A protein surface that mixes charged side chains, exposed backbone and small nonpolar patches poses an awkward chemical problem: a binder must cover the greasy parts while giving the polar groups partners to replace the water they lose. Here that surface belonged to a D-isomer specific 2-hydroxyacid dehydrogenase NAD-binding domain-containing protein from Acetobacteraceae.

The target sequence: MVSIAVYVEDDADYFRLVKEAFAERAPDIDVVDWAAALRAPDRIDYALVWIPPIGDLARLSALRAVFSLSAGVDHIVARDPDWPAHLPLIRMAGEETGRLMADYLLWACISVIRGARGWALQQNERVWKRTVVTRSTSDCVVGIMGLGQLGRYAAGHLSRCGFVVQGWSRSPKVIEGVRTFDGAAGLEPFLAGTDILICLLPNTPETRNIINARVLRALRPGGAFINVGRGEHVVESDLLSALDDGVLSAAVLDVFQHEPLPVTSPLWVHPSVIVTPHIASQASVCARVDYLIGCIRRLQRGERPEQVFDISRGY

The starting 68-residue minibinder: RKKRREDMTPEEQVADILERYSARLRALREATAAKPDPNSDASQDEYGKASMKIYRAQYREVKAVAEQ

Predicted starting complex, target first:
């Protein structure tokens, strides 16, 4: 019997939901809680983890692969120096994950151009003040930093809705219908043409603090920023300064330096900021389990899943 | 029950700020309702502008706590 151990920090119910979904979909796969896995580490074939305890993955001596609950793997590779780097580390993906991220980004971009934050404040106060909206999707250039699977999917989705989309990545990419820029030399011309900047970058030492005052102030005047990467991408004081100075007109933030966002954070109450609690691409438990089963079946056949972390690339 | 600001935790300071600005928004709503023509475009425009100023002021006070 194939076994998968599950650890999800701060979500005691998540294990139960995963176990139920596997029992319905692949009853030949035994779902093991983390404490039981550590008591029998030589019997555990796979692990599904979100912020696992440092050192615990290395203790699971029979592991064949590790699954990240998220598309990002920084919660494993950046936190645990002993993570089993010789094993496949598989990022969360699948059609529902991509679709949900693309839908979130469309909603965020529309929310920016329609002033959704301001309308919510007016509704709370029962204010009937009409504000003229003069922009449509075709009037806005969306710049996507990060052209991995999610970035490419989002670019296509936003383009079909009428946005002009351009992209930036560290290495050159070719994407039909999207103007692309790459590397340090490509960053400034990319920013200069961008109205709404989306961060979809992996979290690496090279991308930390990349969204800083220089980047934000290089956008077209009155630009906006959307973060669905990680909080570590953003110099928060620079973001607040750009909003306060009117350089940025809006921000939509799904990720933060500290999560949960502290109740004392001014981001909660900034009248041009929309906050969401790290849910941009949170697929259902069932969709995630279907994806995991597909990956496990490929591994059982000696095949490699598509979304394996590349240690030489860092993502 | 109400502490001096310097004796409050940051969490208590933010809660106090939110409460005070909620009271200001209520007072603004009551003042607008008391006008001769509260539902007119002019009155609603003034109300919307004034309420947004209150939200901005609230943000600035919370930011000042965060910067301590």
């Amino acid at each position: 019997m194939v076994s998968i151990a599950v650890y999800v920090e701060d979500d005691a119910d998540y294990f139960r939901l995963v176990k139920e979904a596997f029992a319905e979909r692949a009853p030949d796969i035994d779902v093991v809680d983390w404490a039981a896995a550590l008591r029998a580490p030589d019997r555990i074939d796979y692990a599904l983890v979100w912020i696992p305890p440092i050192g615990d993955l290395a203790r699971l001596s029979a592991l064949r692969a590790v699954f990240s609950l998220s598309a990002g793997v920084d919660h494993i590779v950046a936190r645990d120096p002993d993570w089993p780097a010789h094993l496949p580390l598989i990022r969360m993906a699948g059609e529902e994950t991509g679709r949900l991220m693309a839908d979130y980004l469309l909603w965020a971009c529309i929310s920016v151009i329609r002033g959704a934050r301001g309308w919510a404040l007016q509704q709370n106060e029962r204010v009937w003040k009409r504000t003229v909206v003069t922009r449509s999707t075709s009037d806005c250039v969306v710049g996507i930093m990060g052209l991995g699977q999610l970035g490419r999917y989002a670019a296509g989705h936003l383009s079909r809705c009428g946005f002009v989309v351009q992209g930036w990545s560290r290495s050159p990419k070719v994407i039909e219908g999207v103007r692309t820029f790459d590397g340090a030399a490509g960053l400034e011309p990319f920013l200069a043409g961008t109205d709404i900047l989306i961060c979809l970058l992996p979290n690496t030492p090279e991308t930390r603090n990349i969204i800083n005052a220089r980047v934000l102030r290089a956008l077209r005047p009155g630009g906006a920023f959307i973060n669905v990467g990680r909080g570590e991408h953003v110099v928060e004081s620079d973001l607040l300064s750009a909003l306060d100075d009117g350089v940025l007109s809006a921000a939509v933030l799904d990720v933060f330096q500290h999560e949960p966002l502290p109740v004392t954070s001014p981001l909660w109450v900034h009248p041009s900021v929309i906050v969401t609690p790290h849910i941009a691409s949170q697929a259902s438990v069932c969709a995630r389990v279907d994806y995991l089963i597909g990956c496990i079946r490929r591994l059982q056949r000696g095949e490699r899943p598509e979304q394996v972390f590349d240690i030489s690339r860092g993502y | 029950r109400k502490k001096r600001r310097e004796d409050m935790t940051p969490e208590e300071q933010v809660a106090d700020i939110l409460e005070r600005y909620s009271a200001r928004l209520r007072a603004l709503r009551e003042a607008t309702a008391a006008k001769p023509d509260p539902n007119s475009d002019a009155s609603q425009d003034e109300y919307g502008k004034a309420s947004m100023k209150i939200y901005r002021a609230q943000y600035r006070e919370v930011k000042a706590v965060a910067e301590q």

The structures and binding effects described here, however plausible, were computed rather than measured.

The site joined the target's stretch from L121 to R130 with a patch formed by L240, D244 and the residues from V263 to P271. The binder's second helix spanned both, and its first helix contributed additional contacts. Each design was compared with the parent sequence, meaning the best one found up to that point.

With D41A and Y59M included, the first design was predicted to fall far short of the parent sequence. Binder D41 had formed a salt bridge with target R130. Binder Y59 had nestled among target L240, D244, P266, V269, H270 and P271, hydrogen bonding to D244. Methionine has neither ring nor hydroxyl, a plausible reason for the loss, but this design could not be placed reliably on the target and the swaps were not separated.

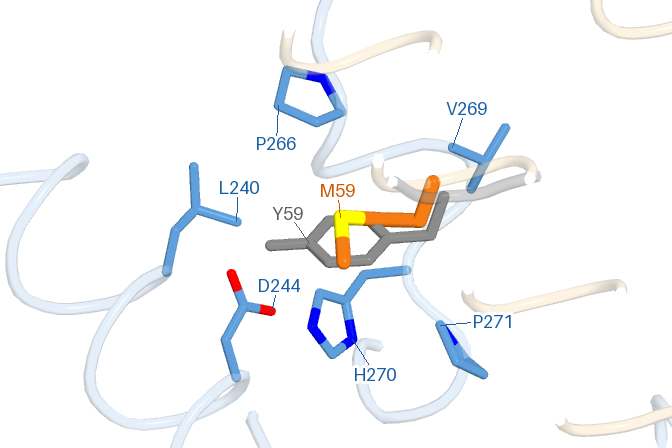
Binder Y59M, with the old side chain gray, the new one orange, and target L240, D244, P266, V269, H270 and P271 blue. In every panel, a dashed line is a polar contact in that particular model; the text counts only contacts that most of the models share.

With K35L on the binder, computed affinity roughly matched that of the parent sequence. Neither lysine nor leucine at this loop position made lasting contact with the target, and the swap was set aside.

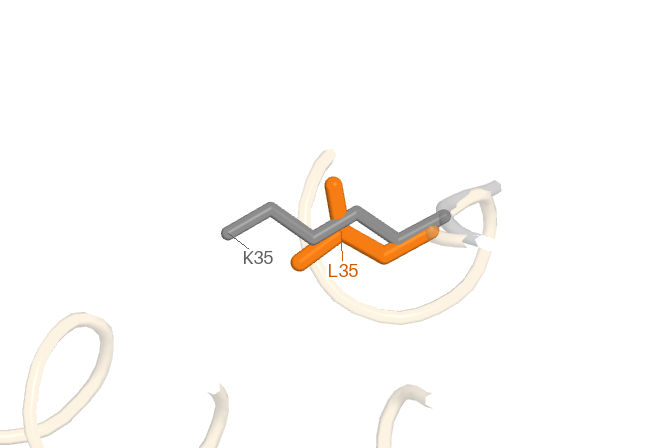
Binder K35L, with no target residue near enough to draw.

The model's output for D41E with K49E was improved binding. In the second helix, binder K49 had rested against target K129, pairing like charges, whereas E49 formed a salt bridge with it. That reversal may have outweighed several losses: position 41 let go of target R130, binder D45 lost its bridge to K129, and binder Y55 lost its hydrogen bond to target N124. Neither swap was tested alone, and both entered the parent sequence.

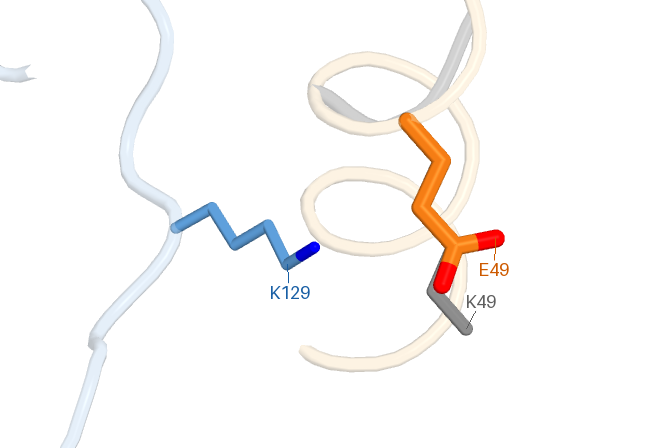
Binder K49E beside target K129.

The model suggested that Q44L severely hindered recognition of the target. Binder Q44, in the second helix, had lain against target W128 and hydrogen bonded to its backbone. Leucine's side chain cannot make that bond, and it only grazed the loop. Although binder D45 regained its bridge to target K129, binder E49 lost its own, Y47 lost its bond to the target's E125 backbone, and M52 left target L121. The glutamine therefore seemed to hold much of the helix in register.

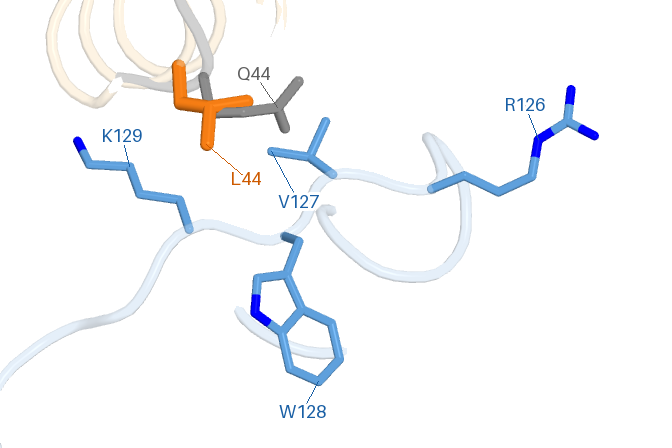
Binder Q44L with target R126, V127, W128 and K129.

According to the prediction, R24K made the binder no better or worse at holding the target. It preserved the positive charge at a first-helix position where neither residue had a steady target partner.

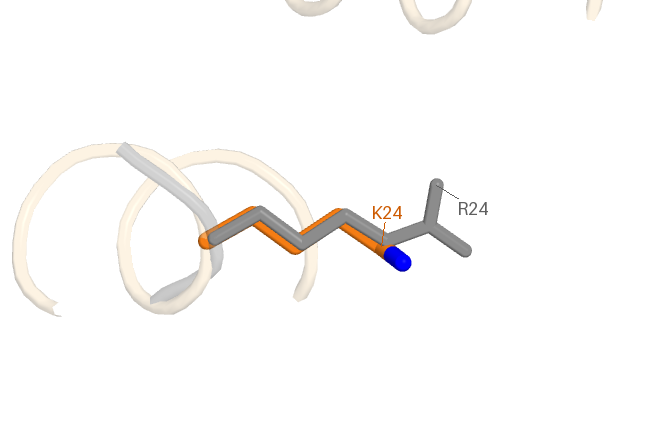
Binder R24K, with no target residue within drawing distance.

Against the target, the design with P10H and Y55L was predicted to perform worse than the parent sequence. Position 10, in the first helix, merely brushed target T264 either way. Binder Y55, in the second, had contacted target L121 and E125 and hydrogen bonded to E125, while leucine kept only L121. Binder M52 also lost target L121, though E11 picked up target V263. Losing the tyrosine's reach and hydroxyl was the likelier cause, though it was not isolated.

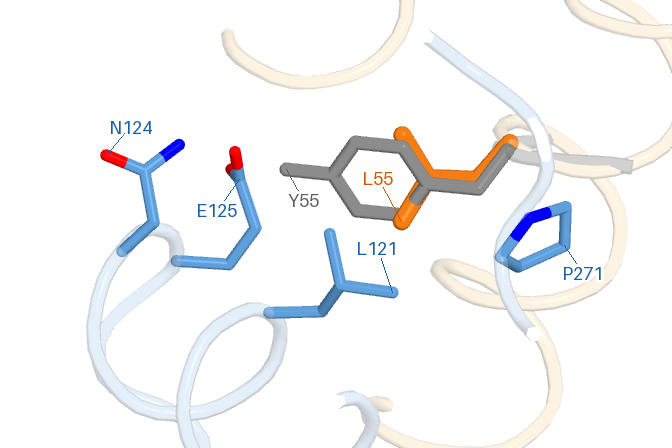
Binder Y55L with target L121, N124, E125 and P271.

Carrying K35L, K53A, I54L and A57G together, the binder was expected to outbind the parent sequence. None of these positions, in the loop and second helix, engaged the target steadily before or after, so the contacts did not explain the gain. K35L alone had made little difference earlier. All four swaps were carried forward.

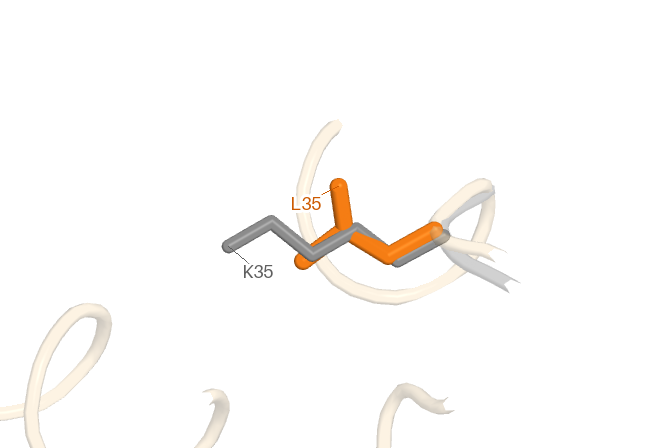
Binder K35L, with no target residue close enough to appear.

With V14M and M52F on the binder, modelled affinity decreased relative to the parent sequence. Position 14, in the first helix, still touched target T264, and position 52, in the second, still touched target L121 and P271. The unchanged partners offered no explanation, although the larger side chains may have fitted less comfortably.

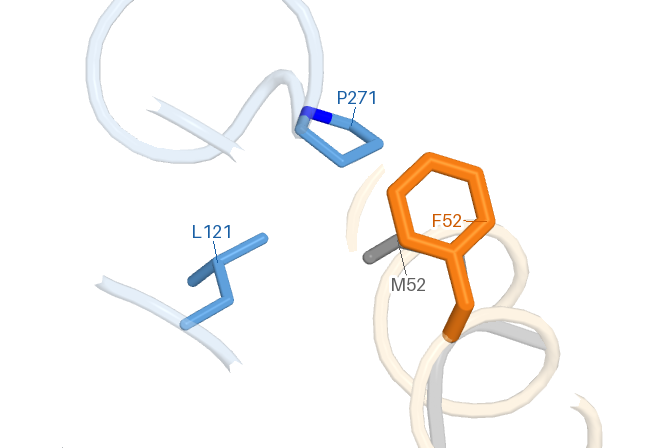
Binder M52F beside target L121 and P271.

For R29E, M52I, V62L and A66Y, the model returned greatly impaired binding. Binder R29, in the first helix, had formed a salt bridge with target E125 despite lying near the positive R126. In the second helix, M52 had touched target L121 and P271, V62 had touched P266 and V269, and A66 had sat against P266. Repulsion from E125 or crowding near P266 could have been responsible, but no trustworthy bound arrangement emerged to check either idea.

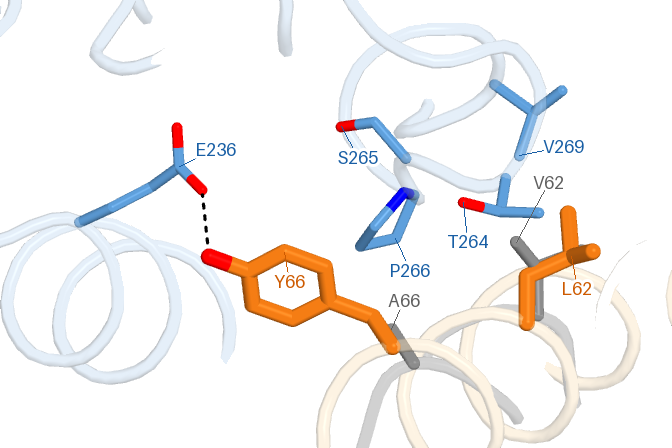
Binder V62L and A66Y with target E236, T264, S265, P266 and V269.

The model suggested that R56M left recognition essentially unaffected. Methionine at this second-helix position settled against target P271, which arginine had only skimmed. Closer contact does not guarantee better predicted binding, and the parent sequence stayed as it was.

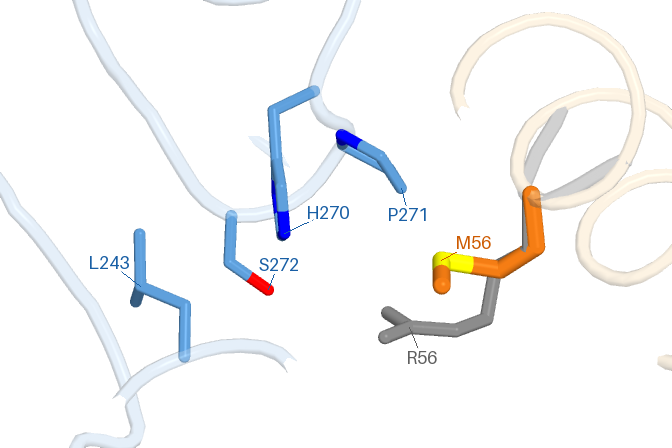
Binder R56M with target L243, H270, P271 and S272.

According to the prediction, R29H, E49Q, Q58D and K63R made the binder far worse at holding the target. Binder R29, E49 and K63 had formed salt bridges with target E125, K129 and D244, respectively, while Q58 had scarcely reached target V269. The swaps largely neutralized positions 29 and 49, reshaped the cation at 63 and added an acid near a nonpolar patch. Any of these might have mattered, and with the binder's placement uncertain, its new contacts were unknown.

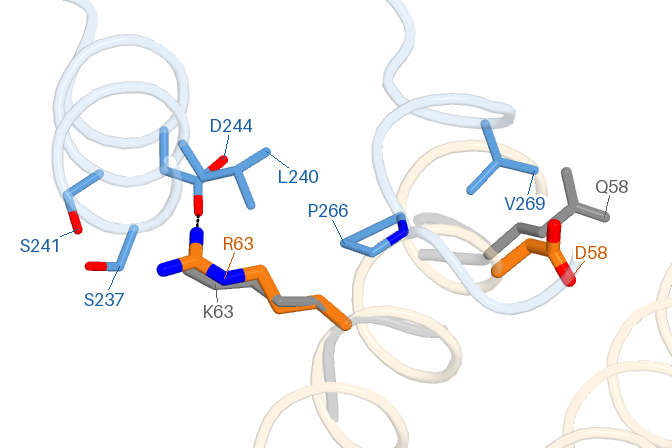
Binder K63R and Q58D with target S237, L240, S241, D244, P266 and V269.

Against the target, the S51V design performed better in the model than the parent sequence. Serine at this second-helix position had hardly reached target E125 and V127, whereas valine fitted against both. Its branched hydrocarbon probably filled spare room beside V127 and the carbon stem of E125, for even a charged residue offers nonpolar surface. Binder M52 lost contact with target P271, but the swap was kept.

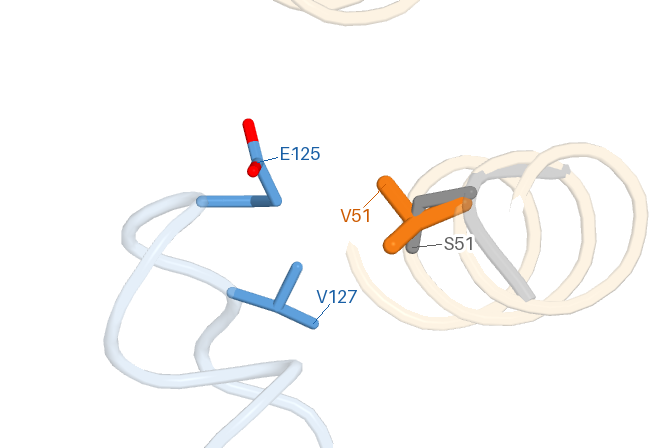
Binder S51V beside target E125 and V127.

With E30D included, the binder was expected to track the parent sequence closely. Shortening this first-helix acid preserved its charge, and neither version consistently met the target.

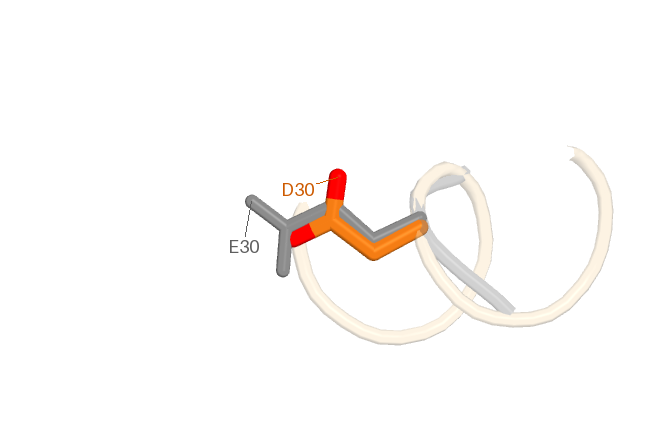
Binder E30D, with no target residue near enough to show.

With E11Q, V14I, E49D and Y59F on the binder, predicted affinity fell below that of the parent sequence. Binder Q11 kept target V263 but lost T264, I14 still touched T264, and D49 still bridged to K129. Binder F59 lost the hydrogen bond to target D244 and the contacts with V269 and P271. Elsewhere, binder M52 left target L121, Y55 gained P271, and R60 gained a salt bridge and a backbone hydrogen bond with D244. The missing hydroxyl was a reasonable suspect, though the accompanying swaps left that unproven.

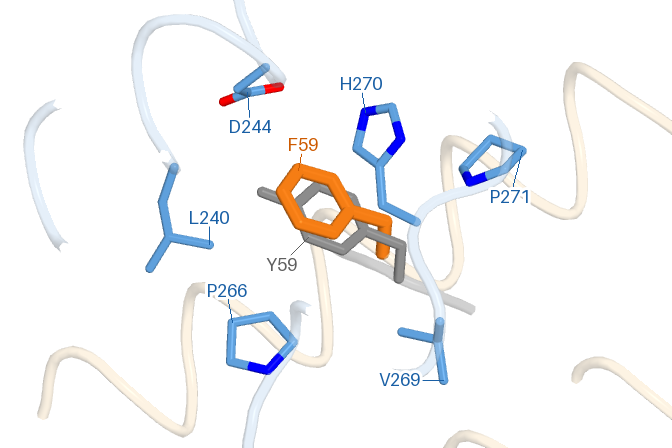
Binder Y59F among target L240, D244, P266, V269, H270 and P271.

The best design overall carried K35L, D41E, K49E, S51V, K53A, I54L and A57G. It was predicted to bind far better than the starting design, with a confidently modelled interface.

Its sequence: RKKRREDMTPEEQVADILERYSARLRALREATAALPDPNSEASQDEYGEAVMALYRGQYREVKAVAEQ

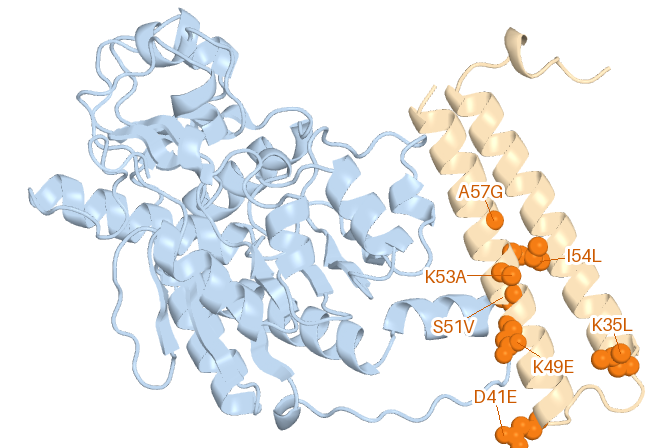
The final complex, with the target pale blue, the binder pale orange and side chains that differ from the start as orange spheres.

The predictions favored an interface carried by the binder's second helix: glutamine at 44 and tyrosine at 47 bonding to the target backbone at W128 and E125, an acid at 49 facing target K129, and a compact nonpolar side chain at 51 against E125 and V127. Single swaps supported the choices at 44 and 51, while the rest relied on combined swaps or contacts alone. On that softer evidence, the predictions also favored tyrosines at binder positions 55 and 59, hydrogen bonding to target E125 and D244, with binder R29 and K63 supplying positive charge to those same acids. Binder E11, V14, L25, D45, M52, V62 and A66 completed the packing. The changes to avoid, as modelled, were replacing the amide at 44 with leucine and, less certainly, stripping the tyrosine hydroxyls, removing the charges at 29 and 49, or adding bulk at 14, 52, 62 and 66.